Substitutions in a nanobody against a polymerase nucleotidyl transferase domain-containing protein

The nanobody covers a mostly helical surface of its target, a polymerase nucleotidyl transferase domain-containing protein, where hydrophobic side chains lie among polar and positively charged ones. All structures here are computed rather than measured, as is every verdict on whether binding rises, falls or holds steady.

Target sequence: MKSEFVKKTDPLKKAIEIIIRSVDPEKIILFGSRARGDHKKESDYDICIIKKGVSHRRKVAQQIYRFLYGMGAPVDIIVETPEKFEELKDNPFMIYKEISKFGKVVYEK

Starting nanobody: QLQLVESGGGLVQAGGSMRLSCAASRNVDDAIFGWHRQAPGKQRELVAEIWLNFYSYADSVKGRFTISRDNTKNTVYLQMNSLKVEDTAVYYCAAEDLNAPRTYWGQGTQVTVSS

Computed backbone of the complex, before any changes:
Amino acid sequence: MKSEFVKKTDPLKKAIEIIIRSVDPEKIILFGSRARGDHKKESDYDICIIKKGVSHRRKVAQQIYRFLYGMGAPVDIIVETPEKFEELKDNPFMIYKEISKFGKVVYEK
Amino acid sequence: QLQLVESGGGLVQAGGSMRLSCAASRNVDDAIFGWHRQAPGKQRELVAEIWLNFYSYADSVKGRFTISRDNTKNTVYLQMNSLKVEDTAVYYCAAEDLNAPRTYWGQGTQVTVSS
């Protein structure tokens, strides 16, 4: 096993590594101003996690955020199942259309 | 119903080590498991928790205690090293299922650290 190189780095990279290891998601998508490129330096990172089998998506997102905050990698989190994401991605009144059109896939199994 | 049974407590000298176990009666894949403790006259406090592969610790035990999980045995462990007299407490295992949130508690196991 190669040793992990750890340094104080980009909070997005830290968060993605923790999410992959801890959640085992199907996909991670960066969205919002950071994905569009119109962010300010202090803008938050907005992350959509696609995970099979999640029922209480808001509670799960809250717990992921809580653990990430405690580990020094806070980002804004939403959680969705693959099926519901596909259903909602074309709805102009929901964030999933923005995620689908302008999001950047930063991880996929 | 989910039942939790703690074991492994007892008397230990300061500086010593002890491992607590919390056996769950059923497999609960996504539950948050926590160890809490209550010293005499004090409020119960969260010591460590584990959910999926996330974990966290109270500041008072960081570097000394390690929480871990063996899903094949439905068991969560608390390895306690470098024990101090102030770690003396009844230790409780707790589990919460986020899909149908309810907290289940064990009956507790006494840990006594003598100087």

Residues are numbered sequentially along each chain, without an antibody scheme. Each mutant carries one substitution in the working design, the best nanobody so far.

1. Q: What happens when N53D puts a negative charge into the binder's CDR2? A: It is predicted to weaken binding greatly and is set aside. N53 lies against target S22 and hydrogen-bonds with it and with the backbone of target R21. With aspartate, the nanobody has no reliable placement. Its side chain cannot donate a hydrogen bond as asparagine's can, so it may sit poorly beside backbone carbonyls.

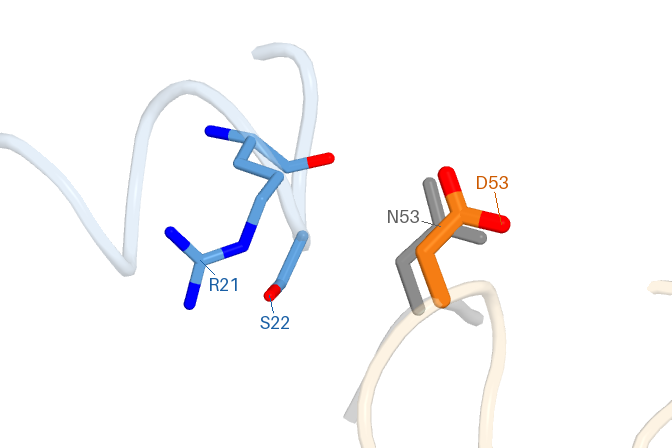
N53D overlaid on the earlier pose near target R21 and S22, with the old side chain gray, the new one orange and target residues blue. These views use one predicted model apiece and draw its polar contacts as dashes; the text counts only contacts that most of the models share.

2. Q: How does S56Y, a larger side chain in CDR2, fare? A: The modelled interface deteriorates sharply, so serine stays. S56 rests against target F67, whereas the mutant settles into no convincing arrangement. Aromatic rings can pair well, but there may be too little room here.

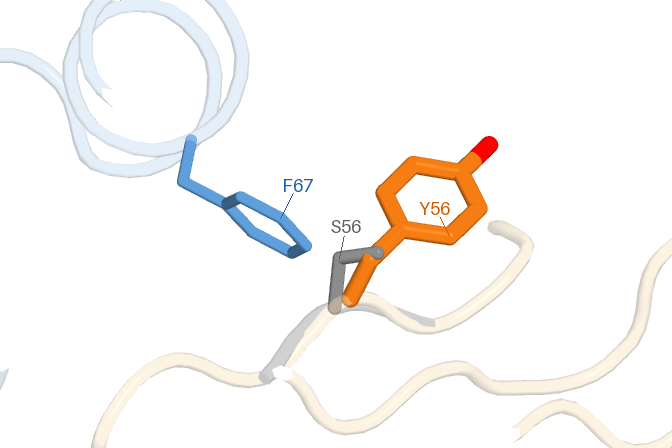
S56Y overlaid on the earlier pose beside target F67.

3. Q: What does moving a side-chain branch do, with I32L in CDR1? A: It is predicted to be harmless, but brings no advantage and is not kept. I32 touches target Q63, while leucine touches target F67. Elsewhere, binder E96 gains a salt bridge to target K59, and binder F54 loses target L68. These changes may roughly cancel.

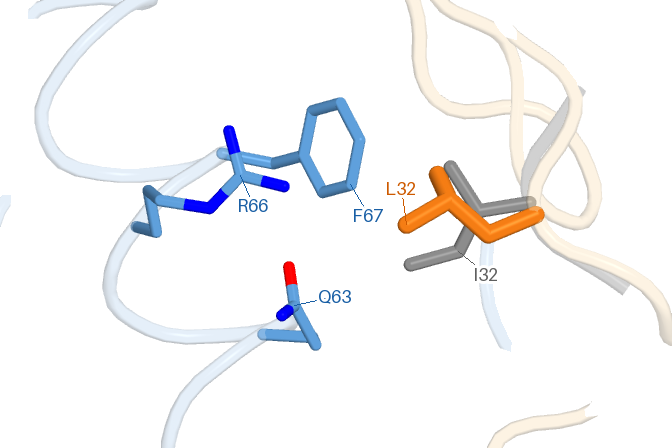
I32L with target Q63, R66 and F67.

4. Q: What follows from W51F, a smaller aromatic in CDR2? A: A large predicted gain makes this mutant the working design. Tryptophan contacts target V60, Q63, I64 and F67, and phenylalanine keeps all but I64. Meanwhile binder L52 reaches target V23, and binder L98 reaches target K59 and V60. The smaller ring probably lets its neighbours settle closer.

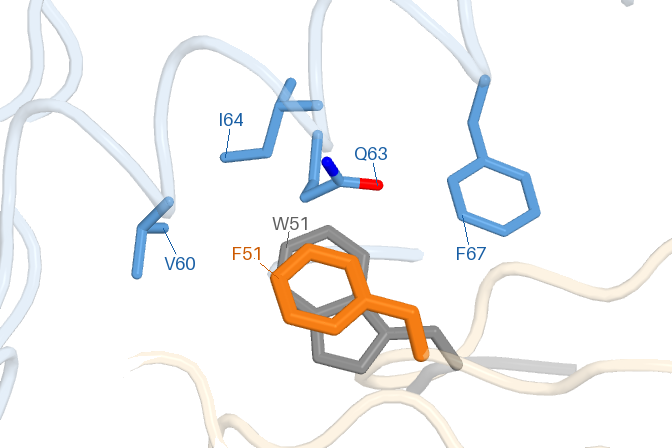
W51F among target V60, Q63, I64 and F67.

5. Q: What if E49S removes a charge from CDR2? A: The mutant is predicted to bind far worse and is dropped. E49 forms a salt bridge with target R66 and leans on target F67, while serine makes no lasting contact. Binder F54 also loses target L68. A new hydrogen bond from binder D30 to the target S55 backbone and a contact between binder L52 and target I64 apparently cannot compensate.

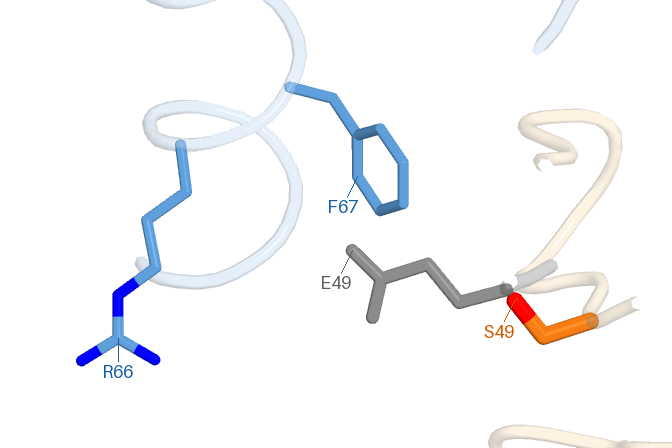
E49S with target R66 and F67.

6. Q: And E49D, the same charge on a shorter side chain? A: This is a predicted loss, though milder than with serine, and glutamate stays. Aspartate retains both the salt bridge to target R66 and the contact with target F67, so the contacts alone do not explain it. Glutamate's reach may allow better geometry.

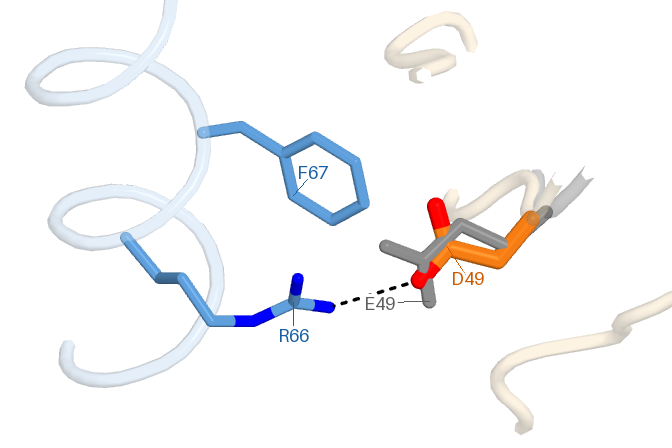
E49D with target R66 and F67.

7. Q: How does L98D in CDR3 fare next to target K59? A: It is predicted to be very harmful and is not adopted. L98 lies against target K59, V60 and Q63, and its backbone hydrogen-bonds to that lysine. The mutant cannot be placed with confidence, suggesting that nonpolar coverage matters more here than a possible charge pair.

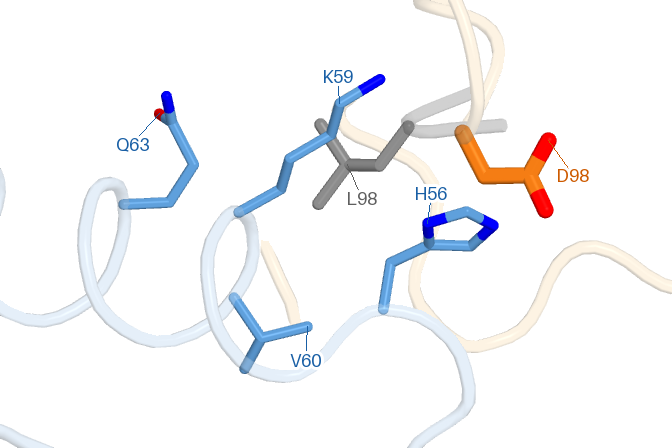
L98D overlaid on the earlier pose near target H56, K59, V60 and Q63.

8. Q: What comes of trading a ring for a branched chain with F51L? A: The modelled interface deteriorates badly, and F51 remains. Its ring spans target V60, Q63 and F67, whereas leucine yields no dependable complex. Being smaller than tryptophan and hydrophobic seems insufficient; the flat ring probably matters too.

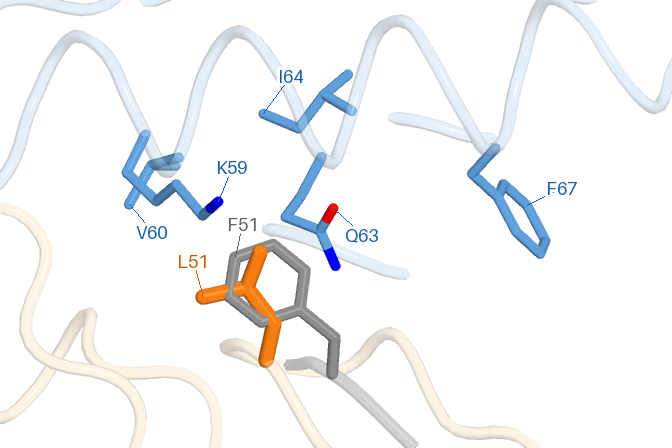
F51L among target K59, V60, Q63, I64 and F67.

9. Q: What does F54T in CDR2 do? A: It brings a large predicted loss and is discarded. F54 nestles among target I18, S22, V23, I64, F67, L68 and M71, a mostly hydrophobic pocket. With threonine the nanobody's position becomes uncertain, presumably because a short, partly polar side chain cannot fill that space.

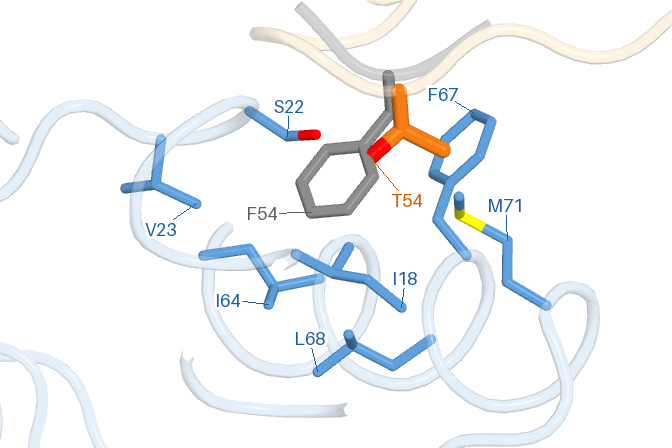
F54T overlaid on the earlier pose among target I18, S22, V23, I64, F67, L68 and M71.

10. Q: What if L52V shortens a CDR2 side chain? A: Predicted binding is far worse, so leucine is retained. L52 touches target V23, and the valine mutant has no well-defined binding mode. Valine may fall short of the target, or its branch near the backbone may disturb the loop.

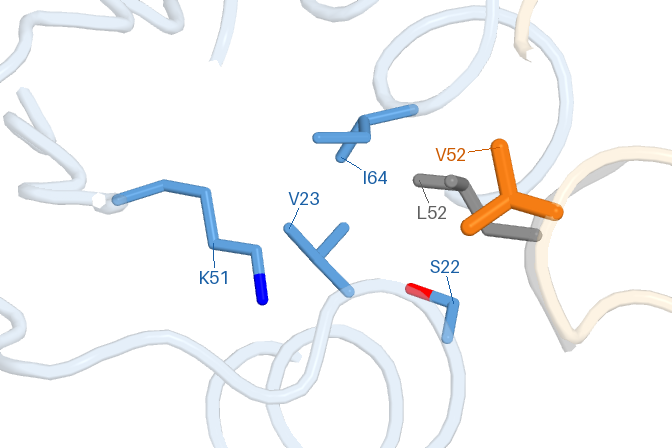
L52V near target S22, V23, K51 and I64.

11. Q: Where does S56F lead? A: It is predicted to weaken binding and is passed over. Serine now only grazes target F67, and phenylalanine does no more, while binder E49 loses its contact with that residue. As with tyrosine, bulk seems unwelcome here, perhaps because it crowds the area.

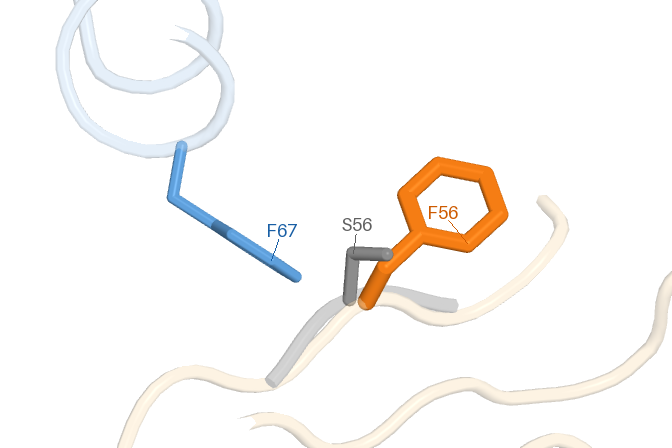
S56F beside target F67.

12. Q: What about Y55T, which removes a ring from CDR2? A: The modelled interface improves, and this mutant becomes the working design. Both tyrosine and threonine merely brush target F67, so the contacts do not account for the gain. An effect on loop shape is possible.

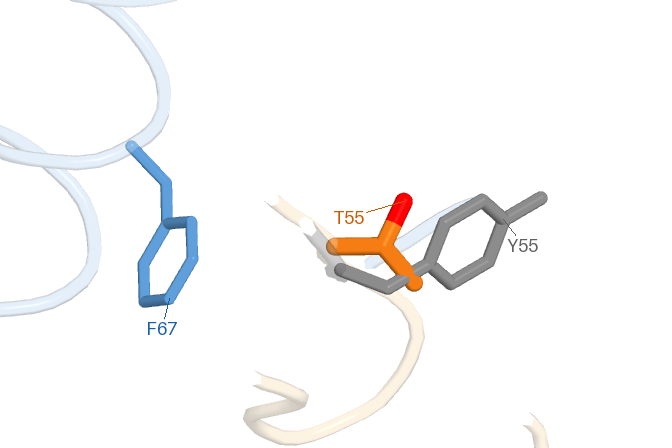
Y55T beside target F67.

13. Q: How does a small polar residue fare in F54S? A: It is predicted to be highly harmful, and phenylalanine stays. The ring's contacts across the target pocket, including I18, I64 and M71, give way to an unreliable placement. Like threonine, serine probably leaves the pocket unfilled.

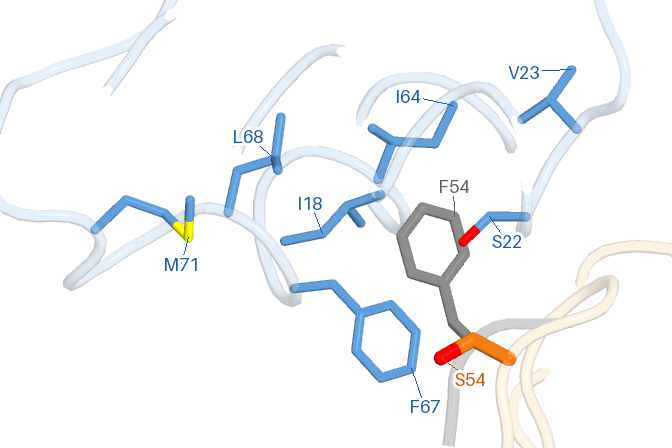
F54S among target I18, S22, V23, I64, F67, L68 and M71.

14. Q: And F54Y, which keeps the ring and adds a hydroxyl? A: This mutant is also predicted to bind far worse and is not kept. Phenylalanine sits among target V23, L68, M71 and their neighbours, but tyrosine gives no trustworthy complex. The pocket may lack room or a hydrogen-bond partner for the hydroxyl.

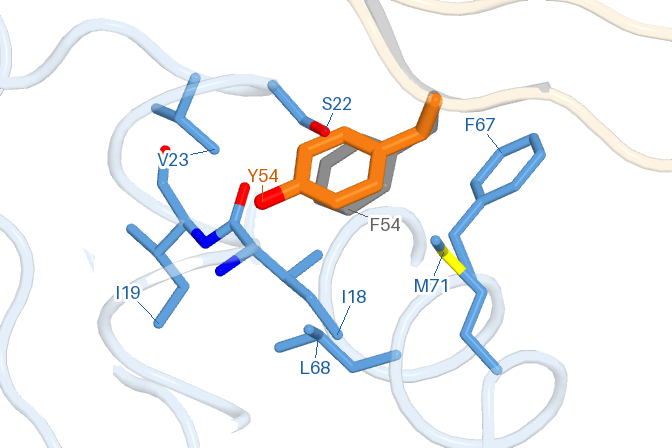
F54Y overlaid on the earlier pose among target I18, I19, S22, V23, F67, L68 and M71.

15. Q: What results from the polar substitution L52S? A: The predicted loss is large, leaving the working design unchanged. Leucine meets target V23, while with serine the nanobody finds no clear position. Together with valine's result, this suggests a need for a hydrophobic side chain of sufficient reach.

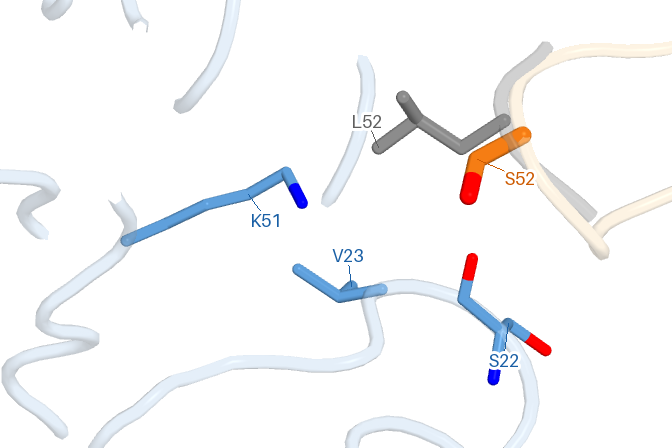
L52S overlaid on the earlier pose near target S22, V23 and K51.

16. Q: How does E49D behave now that the binder carries T55? A: Again it is predicted to weaken binding, and glutamate is retained. Either acid pairs with target R66 and touches target F67, so the difference presumably lies in finer geometry.

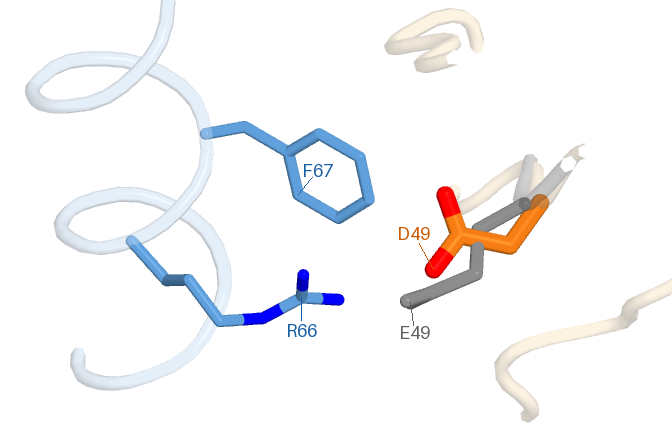
E49D beside target R66 and F67.

The best design overall carries W51F and Y55T and is predicted to bind far better than the starting nanobody.

Final sequence: QLQLVESGGGLVQAGGSMRLSCAASRNVDDAIFGWHRQAPGKQRELVAEIFLNFTSYADSVKGRFTISRDNTKNTVYLQMNSLKVEDTAVYYCAAEDLNAPRTYWGQGTQVTVSS

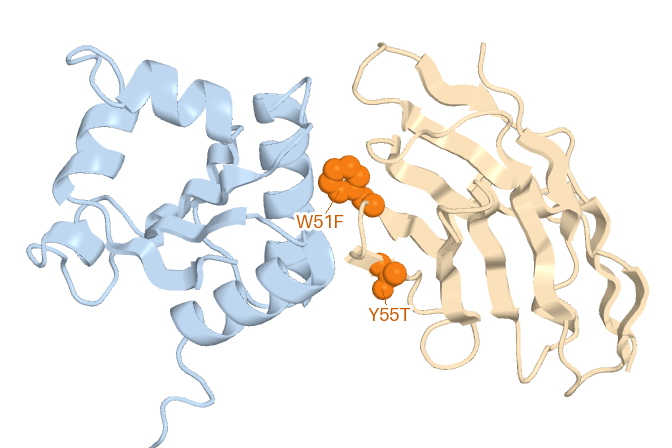
The final complex, with the target pale blue, the binder pale orange and the side chains changed by W51F and Y55T as orange spheres.

What does this target want from a binder? The predictions favor a closely fitted hydrophobic centre in CDR2: F54 in the pocket around target I18, I64 and L68, F51 across target V60, Q63 and F67, and L52 against target V23. Around it they favor neutral N53 hydrogen-bonding to target S22, and the long acid E49 paired with target R66. In CDR3, nonpolar L98 covers target K59, V60 and Q63, while N99, which no mutant tests, hydrogen-bonds to target H56.

Binder position 32 accepts isoleucine or leucine, and positions 55 and 56 do better in the models with threonine and serine, respectively, than with the aromatics tried. The predictions argue against aspartate at binder positions 53 and 98, shorter side chains at 49 and 52, tryptophan or leucine at 51, and small polar residues or even an added hydroxyl at 54.